# Reading a minibinder's interface with a BrnT family toxin

The starting design is a 68-residue minibinder that lays its third helix across a BrnT family toxin from Pseudomonas, supported by its first helix.

Target sequence: MQLIDIQFDKSKNAANKLKHRGISLAETEAVFYDERAITVEDNDHDEQRWITLGLDAKGRLLVVAYSYREPNVVRIISARVATPSERCVYFLEA

Starting design: MTVGERAVAHSRRVLRRHARRYPDAAAQLRRAIRRYERARGTRDERRTAMAVLTALVYLLIVALDHDM

Backbone model:
């Protein structure tokens, strides 16, 4: 198991909680250890970022946007619960 | 149905709904589907099916909204 260090901005965490039903960016760590997670690169011209669809420690399926600072350090940008359509895709392998 | 066949079926519905508004993500998904269809029955079938799933997830995320 590779260890991932999670970083986030306090003001972005407060905004995320307000916007996304109280989800804290601090609660995203388990998503990075979900062996079934689906990760996509988000092609932004200003910065490279990634999006991972995966289960958190509470069993919620989250969509987490982040960037890498180092190979084992991620800065979390936002997190939300997956929609029913996204959830459907995550479970297609099952 | 295989995972690839299920992924393509879902992709067609999502493309019908979102392709006009998100042409770049839709194009990526269509390319992934074409690669999967060519790879059916070959050793690349599973790899290309997974690529369809990845492109489908991206389109769904983009279509949900910009607040990511």
């Amino acid at each position: 198991m590779q260890l991932i260090d999670i970083q986030f901005d306090k003001s972005k965490n407060a905004a995320n909680k307000l916007k996304h039903r109280g989800i804290s960016l601090a609660e995203t760590e388990a998503v990075f250890y979900d062996e079934r997670a689906i990760t996509v690169e988000d092609n932004d011209h200003d910065e490279q970022r990634w999006i991972t669809l995966g289960l958190d420690a509470k069993g919620r399926l989250l969509v987490v946007a982040y960037s890498y600072r180092e190979p084992n350090v991620v800065r979390i940008i936002s997190a939300r619960v997956a929609t029913p359509s996204e959830r459907c895709v995550y479970f297609l392998e099952a | 149905m295989t995972v690839g066949e299920r992924a393509v079926a879902h992709s067609r519905r999502v493309l019908r709904r979102h392709a006009r508004r998100y042409p770049d993500a839709a194009a990526q998904l269509r390319r992934a589907i074409r690669r999967y269809e060519r790879a059916r029955g070959t050793r690349d079938e599973r790899r290309t099916a997974m690529a369809v799933l990845t492109a489908l997830v991206y389109l769904l995320i983009v279509a949900l909204d910009h607040d990511m």

Binder Val57, Tyr58 and Ile61 face the target's strands, Leu56 and Leu60 meet a target helix, and Val3 and Arg6 reach the target's C-terminal loop. All structures and outcomes here are computed predictions, not laboratory measurements. Each step changes binder residues in the working design, the best so far.

## Step 1

Ile61 rests against target Ile51 and Val63. Is the Ile61→Leu variant predicted to bind more strongly?

Result: No, much more weakly, and it has no reliable pose. Since both side chains are hydrophobic, isoleucine's branching probably matters to the fit.

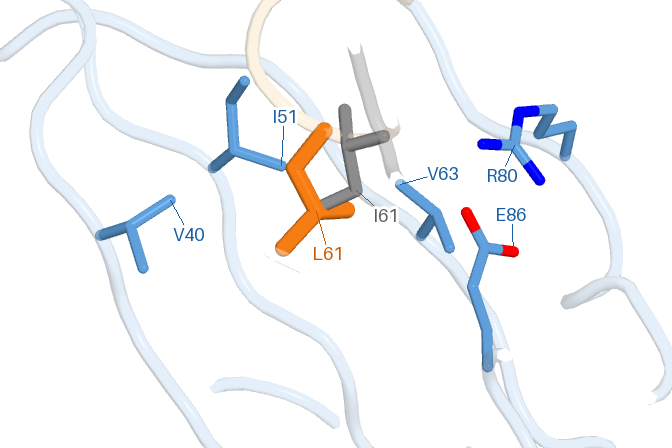
Ile61→Leu near target Ile51 and Val63, with the old side chain gray, the new one orange and target residues blue. The close-ups each come from a single predicted structure, whose polar contacts are dashed; some don't hold up in repeat predictions, and the text doesn't count them.

## Step 2

Val3 touches target Leu92 and Glu93, Arg6 hydrogen-bonds to target Leu92's backbone, and Thr54 grazes target Ile38 through Val40. Is Val3→Ala/Arg6→Gln/Thr54→Ser harmful or helpful?

Result: Harmful in the prediction. Placement becomes uncertain, perhaps because shorter side chains cover less of the target.

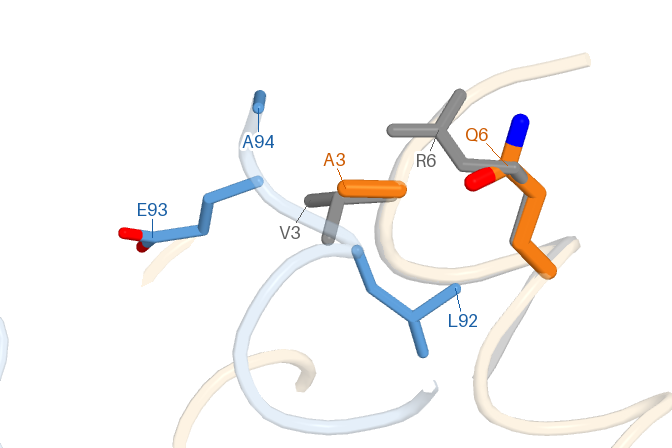
Val3→Ala/Arg6→Gln overlaid on the earlier pose, near target Leu92 and Glu93.

## Step 3

Met68, the binder's last residue, has no steady target contact. Does Met68→Ser affect binding?

Result: It seems to: predicted binding weakens sharply. No convincing pose remains, which the starting contacts do not explain.

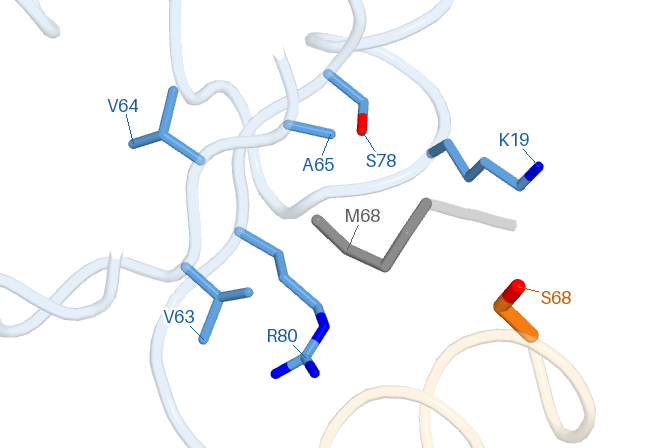
Met68→Ser overlaid on the earlier pose, near target Val63, Ala65 and Arg80.

## Step 4

Tyr58 lies against target Val40 and hydrogen-bonds to target Asp42. Is Tyr58→Glu beneficial, detrimental or neutral?

Result: Strongly detrimental, as modelled. The pose is unresolved; losing the ring and placing a negative charge near target Asp42 may both hurt.

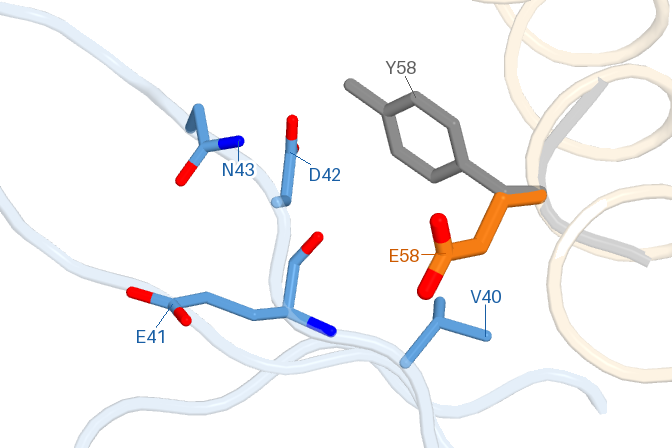
Tyr58→Glu overlaid on the earlier pose, near target Val40 and Asp42.

## Step 5

Asp67 has no consistent partner on the target. Is the Asp67→Tyr variant predicted to bind more strongly?

Result: No, it appears comparable and is not kept. Tyrosine brushes target Asp42 and His45, probably too lightly to matter.

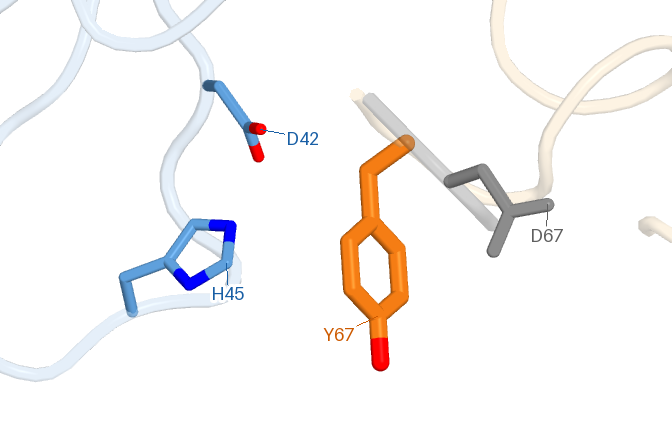
Asp67→Tyr near target Asp42 and His45, with the old binder overlaid on the new pose.

## Step 6

Is Tyr58→Arg, replacing the ring beside target Val40 and Asp42, harmful or helpful?

Result: Predicted to be harmful, with no dependable pose. Arginine costs less than glutamate, plausibly because its charge suits target Asp42, but charge seems no substitute for the ring.

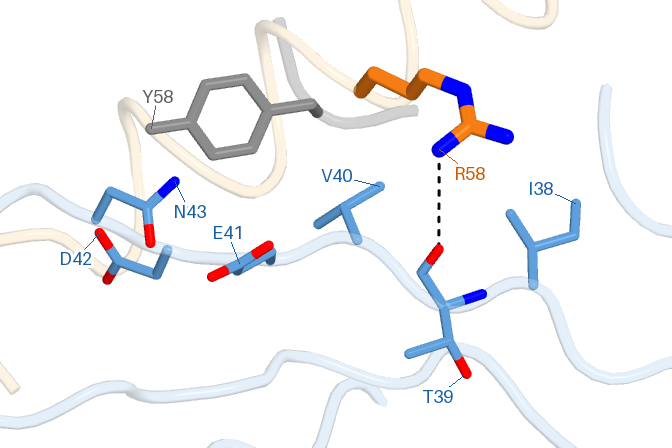
Tyr58→Arg near target Val40, Glu41 and Asp42.

## Step 7

Does Ile61→Arg, at the contact with target Ile51 and Val63, affect binding?

Result: It seems to: modelled binding weakens greatly. The binder finds no clear placement, likely because this hydrophobic patch accommodates a long, charged side chain poorly.

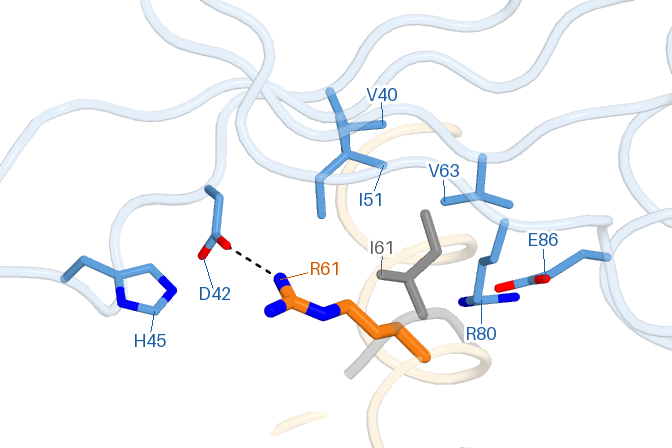
Ile61→Arg near target Ile51 and Val63.

## Step 8

Val57 sits against target Ile38, Leu53 and Val89. Is the Val57→Leu variant predicted to bind more strongly?

Result: Yes, and it becomes the working design. Leucine keeps target Ile38 and Leu53, trading Val89 for Val40 and Glu86. Its extra carbon probably fills the space between the target's strands and helix better.

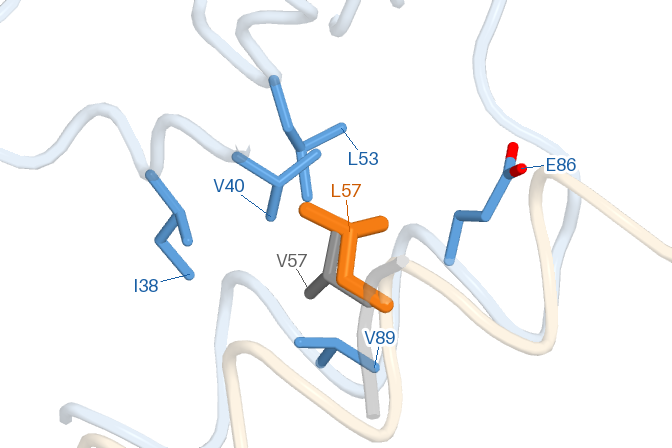
Val57→Leu among target Ile38, Val40, Leu53 and Glu86.

## Step 9

Met50 leans on target Glu93. Is Met50→Leu harmful or helpful?

Result: Harmful, as computed. Leucine still meets target Glu93, and binder Val3 regains target Leu92, so the contacts leave the decline unexplained.

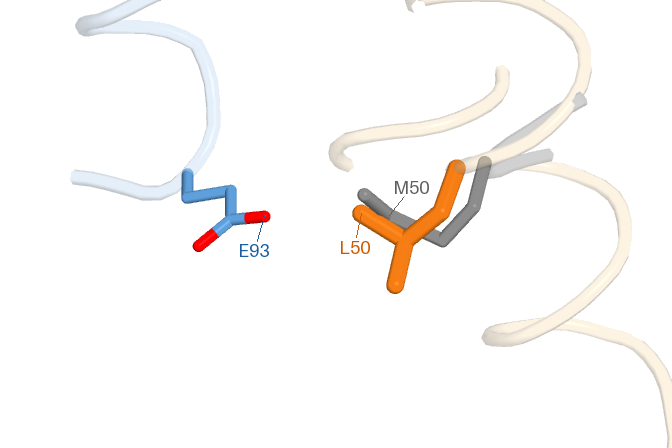
Met50→Leu beside target Glu93.

## Step 10

Binder Leu53 touches target Val89 and Leu92, Leu60 meets target Ser85 and Glu86, and Ile61 meets target Ile51. Does Leu53→Ser/Leu60→Phe/Ile61→Pro affect binding?

Result: It seems to: predicted binding falls steeply, leaving no trustworthy pose. Proline may disrupt the helix and serine removes hydrophobic surface, but the effects cannot be separated.

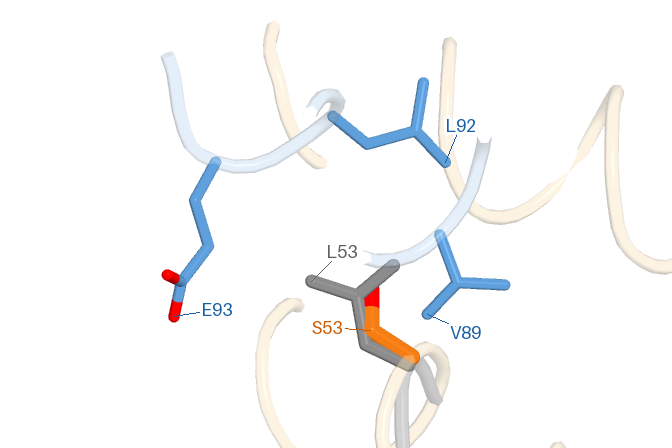
Leu53→Ser overlaid on the earlier pose, near target Val89 and Leu92.

## Step 11

Arg6 holds target Leu92, Leu60 covers target Ser85 and Glu86, and Leu64 skims target Arg80, Thr83 and Glu86. Is Arg6→Lys/Leu60→Arg/Leu64→Pro beneficial, detrimental or neutral?

Result: Severely detrimental in the prediction, with placement uncertain. A proline within the main binding helix is again a suspect, though either other change could contribute.

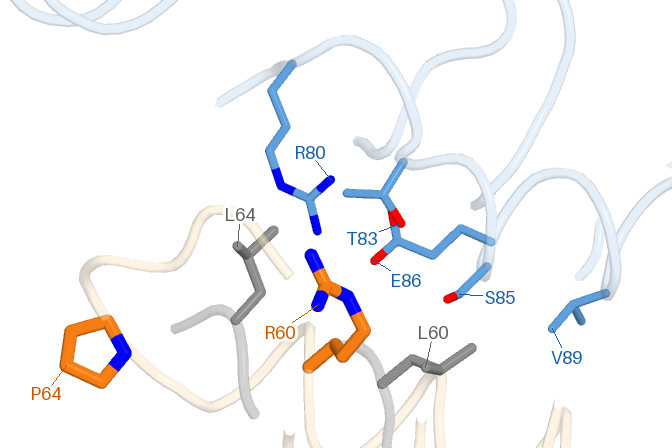
Leu60→Arg/Leu64→Pro near target Thr83, Ser85 and Glu86.

## Step 12

Val3 contacts target Glu93. Is the Val3→Arg variant predicted to bind more strongly?

Result: No, it appears comparable, so valine stays. Arginine reaches target Ala94 and hydrogen-bonds to its backbone, perhaps just exchanging one peripheral contact for another.

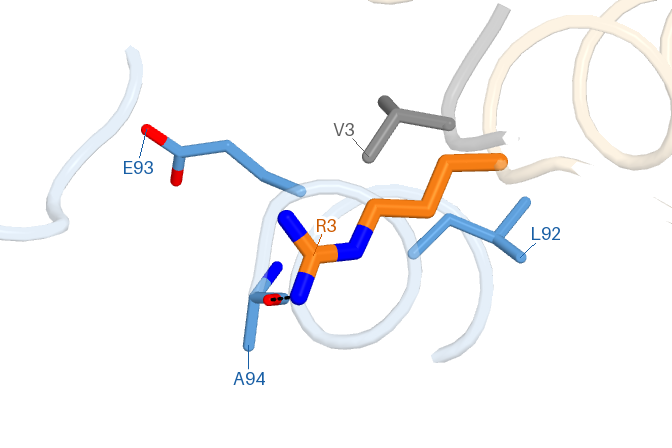
Val3→Arg near target Glu93 and Ala94.

## Step 13

Arg6 bonds to target Leu92, Leu57 nestles among target Ile38, Val40, Leu53 and Glu86, and Tyr58 now only grazes target Val40 through Asp42. Is Arg6→Leu/Leu57→Met/Tyr58→His harmful or helpful?

Result: Predicted to be very harmful, without a settled pose. Leucine cannot supply arginine's side-chain hydrogen bond, and the other changes may loosen the fit against the strands.

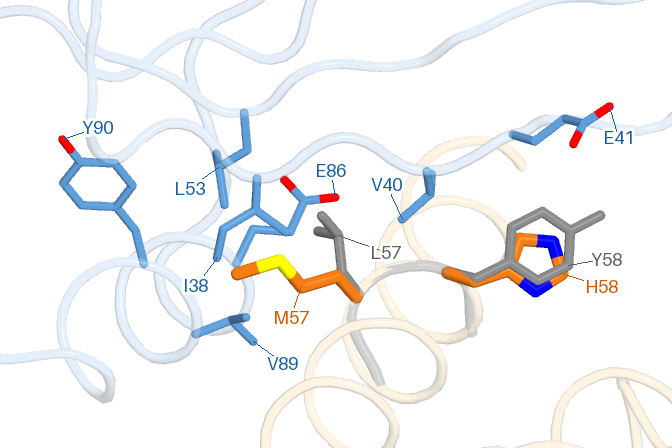
Leu57→Met/Tyr58→His overlaid on the earlier pose, near target Ile38, Val40 and Leu53.

## Step 14

Binder Arg6, Leu53 and Leu56 together cover target Val89 and Leu92. Does Arg6→Gly/Leu53→Met/Leu56→Val affect binding?

Result: It seems to: computed binding is far weaker, and the pose is unreliable. Glycine and valine favor helices less than the residues they replace, so both fold and contacts may suffer.

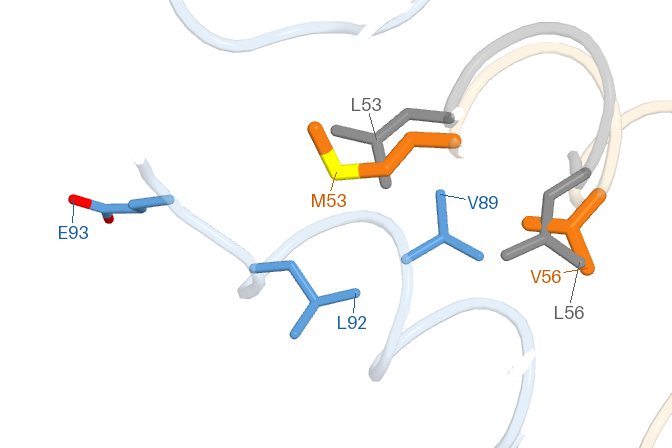
Leu53→Met/Leu56→Val near target Val89 and Leu92.

## Step 15

Leu64 makes only glancing contact with target Arg80, Thr83 and Glu86. Is Leu64→Asn beneficial, detrimental or neutral?

Result: Strongly beneficial in the prediction, and carried forward. Asparagine settles against target Thr83, while binder Arg6 gains a hydrogen bond to target Ala94's backbone. A small amide probably suits these polar surroundings better than leucine.

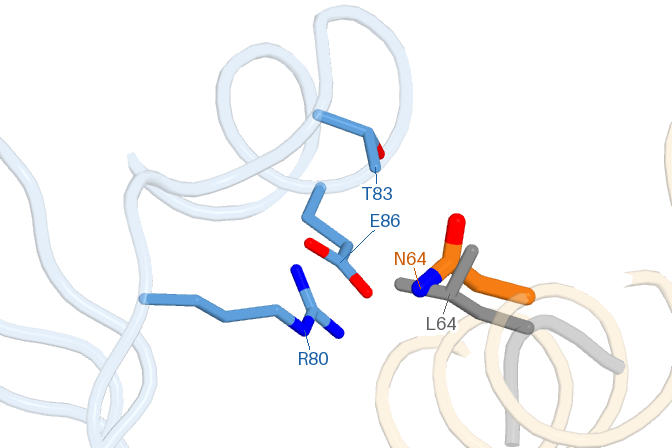
Leu64→Asn near target Arg80, Thr83 and Glu86.

## Step 16

Val3 touches target Glu93, His10 meets target Cys88 and Leu92, and Asn64 rests on target Thr83. Is the Val3→Gln/His10→Ile/Asn64→Trp variant predicted to bind more strongly?

Result: No, far more weakly. Gln3 hydrogen-bonds to the target backbone at Leu92 and Glu93, Ile10 keeps target Leu92, and Trp64 spans target His20, Arg80 and Thr83. However, binder Arg6 loses its bonds to the target backbone, and Thr54 leaves target Val40. The new contacts may displace more useful ones.

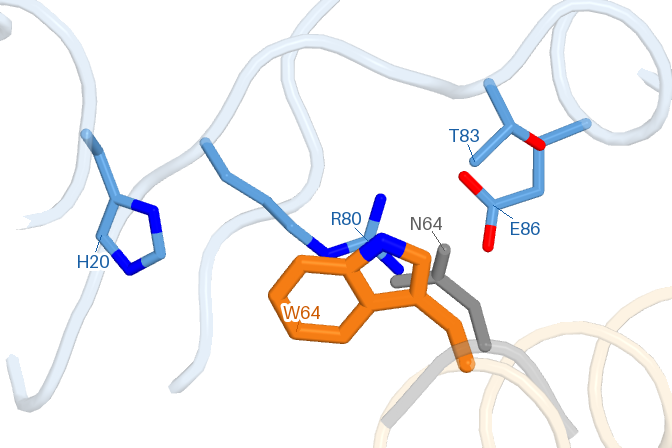
Asn64→Trp near target His20, Arg80 and Thr83.

## Step 17

Binder Leu53 contacts target Val89 and Leu92, Thr54 meets target Val40, and Asp67 lacks a steady partner. Is Leu53→Ile/Thr54→Lys/Asp67→Leu harmful or helpful?

Result: Helpful, as modelled; all three enter the working design. Ile53 touches target Ile38 and Leu92, and Lys54 retains target Val40. Leu67 lies against target Arg80 while its backbone hydrogen-bonds to target His20. Binder Asn64 gains a hydrogen bond to target Glu86, though Leu57 loses that residue and Arg6 loses its bond to target Ala94. Better anchoring of the helix's end may explain the gain, but no single change can be credited.

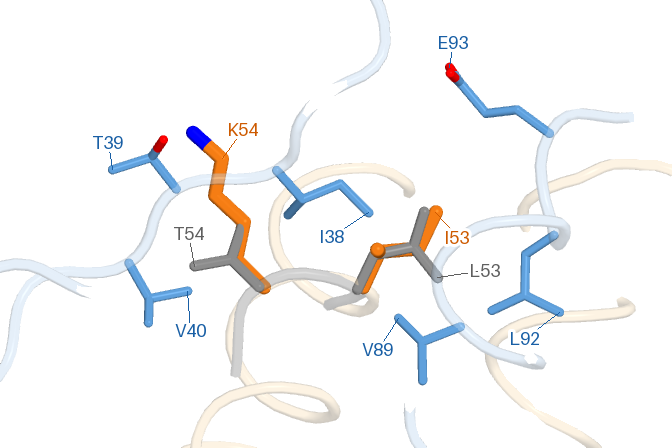
Leu53→Ile/Thr54→Lys near target Ile38, Val40 and Leu92.

## Step 18

His10 now lightly brushes target Ser85, Cys88 and Val89. Does His10→Met affect binding?

Result: Not appreciably in the prediction, so histidine stays. Methionine meets those residues more fully, and binder Leu57, Ile61 and Asn64 gain contacts. Losing Asn64's hydrogen bond to target Glu86 may offset this.

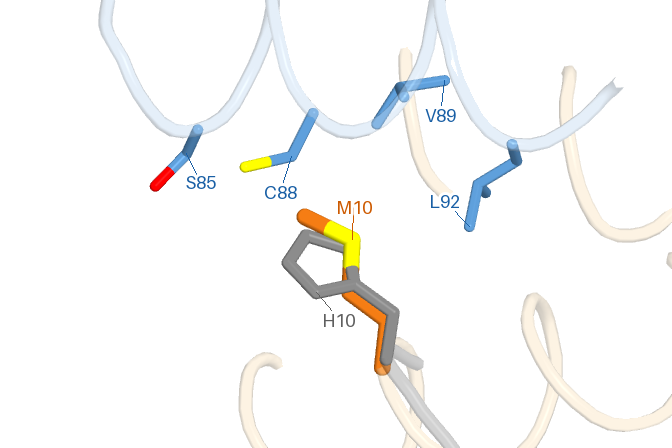
His10→Met near target Ser85, Cys88 and Val89.

## What does this target want from a binder?

The best design carries Leu53→Ile/Thr54→Lys/Val57→Leu/Leu64→Asn/Asp67→Leu. It ranks far above the start, with a confidently predicted interface.

Final design: MTVGERAVAHSRRVLRRHARRYPDAAAQLRRAIRRYERARGTRDERRTAMAVIKALLYLLIVANDHLM

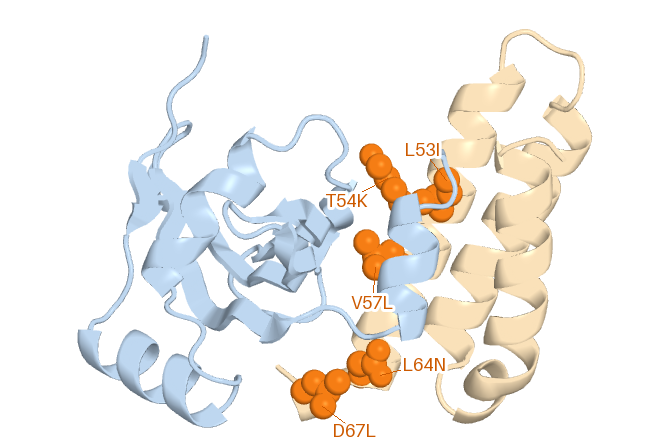
The final complex, target pale blue and binder pale orange, with side chains differing from the start as orange spheres.

The predictions favor a helix with a closely fitted hydrophobic face: Leu57 against target Ile38 and Leu53, and Ile61 against target Ile51, flanked by binder Ile53, Leu56 and Leu60. Beside target Asp42, Tyr58 is preferred to glutamate or arginine. Near target Thr83 and Glu86, they favor small, polar Asn64, the most beneficial single change.

At the edges, they support keeping Arg6 on target Leu92's backbone, although it was only changed alongside other residues, and Met50 beside target Glu93, which forms a salt bridge with binder Arg46. Met68 is also worth keeping, and ends up alongside Leu67 on target Arg80.

The predictions argue against reshaping or charging binder position 61 and, less directly, against proline in the binding helix or great bulk at position 64. Extra peripheral contacts alone do not reliably improve predicted binding.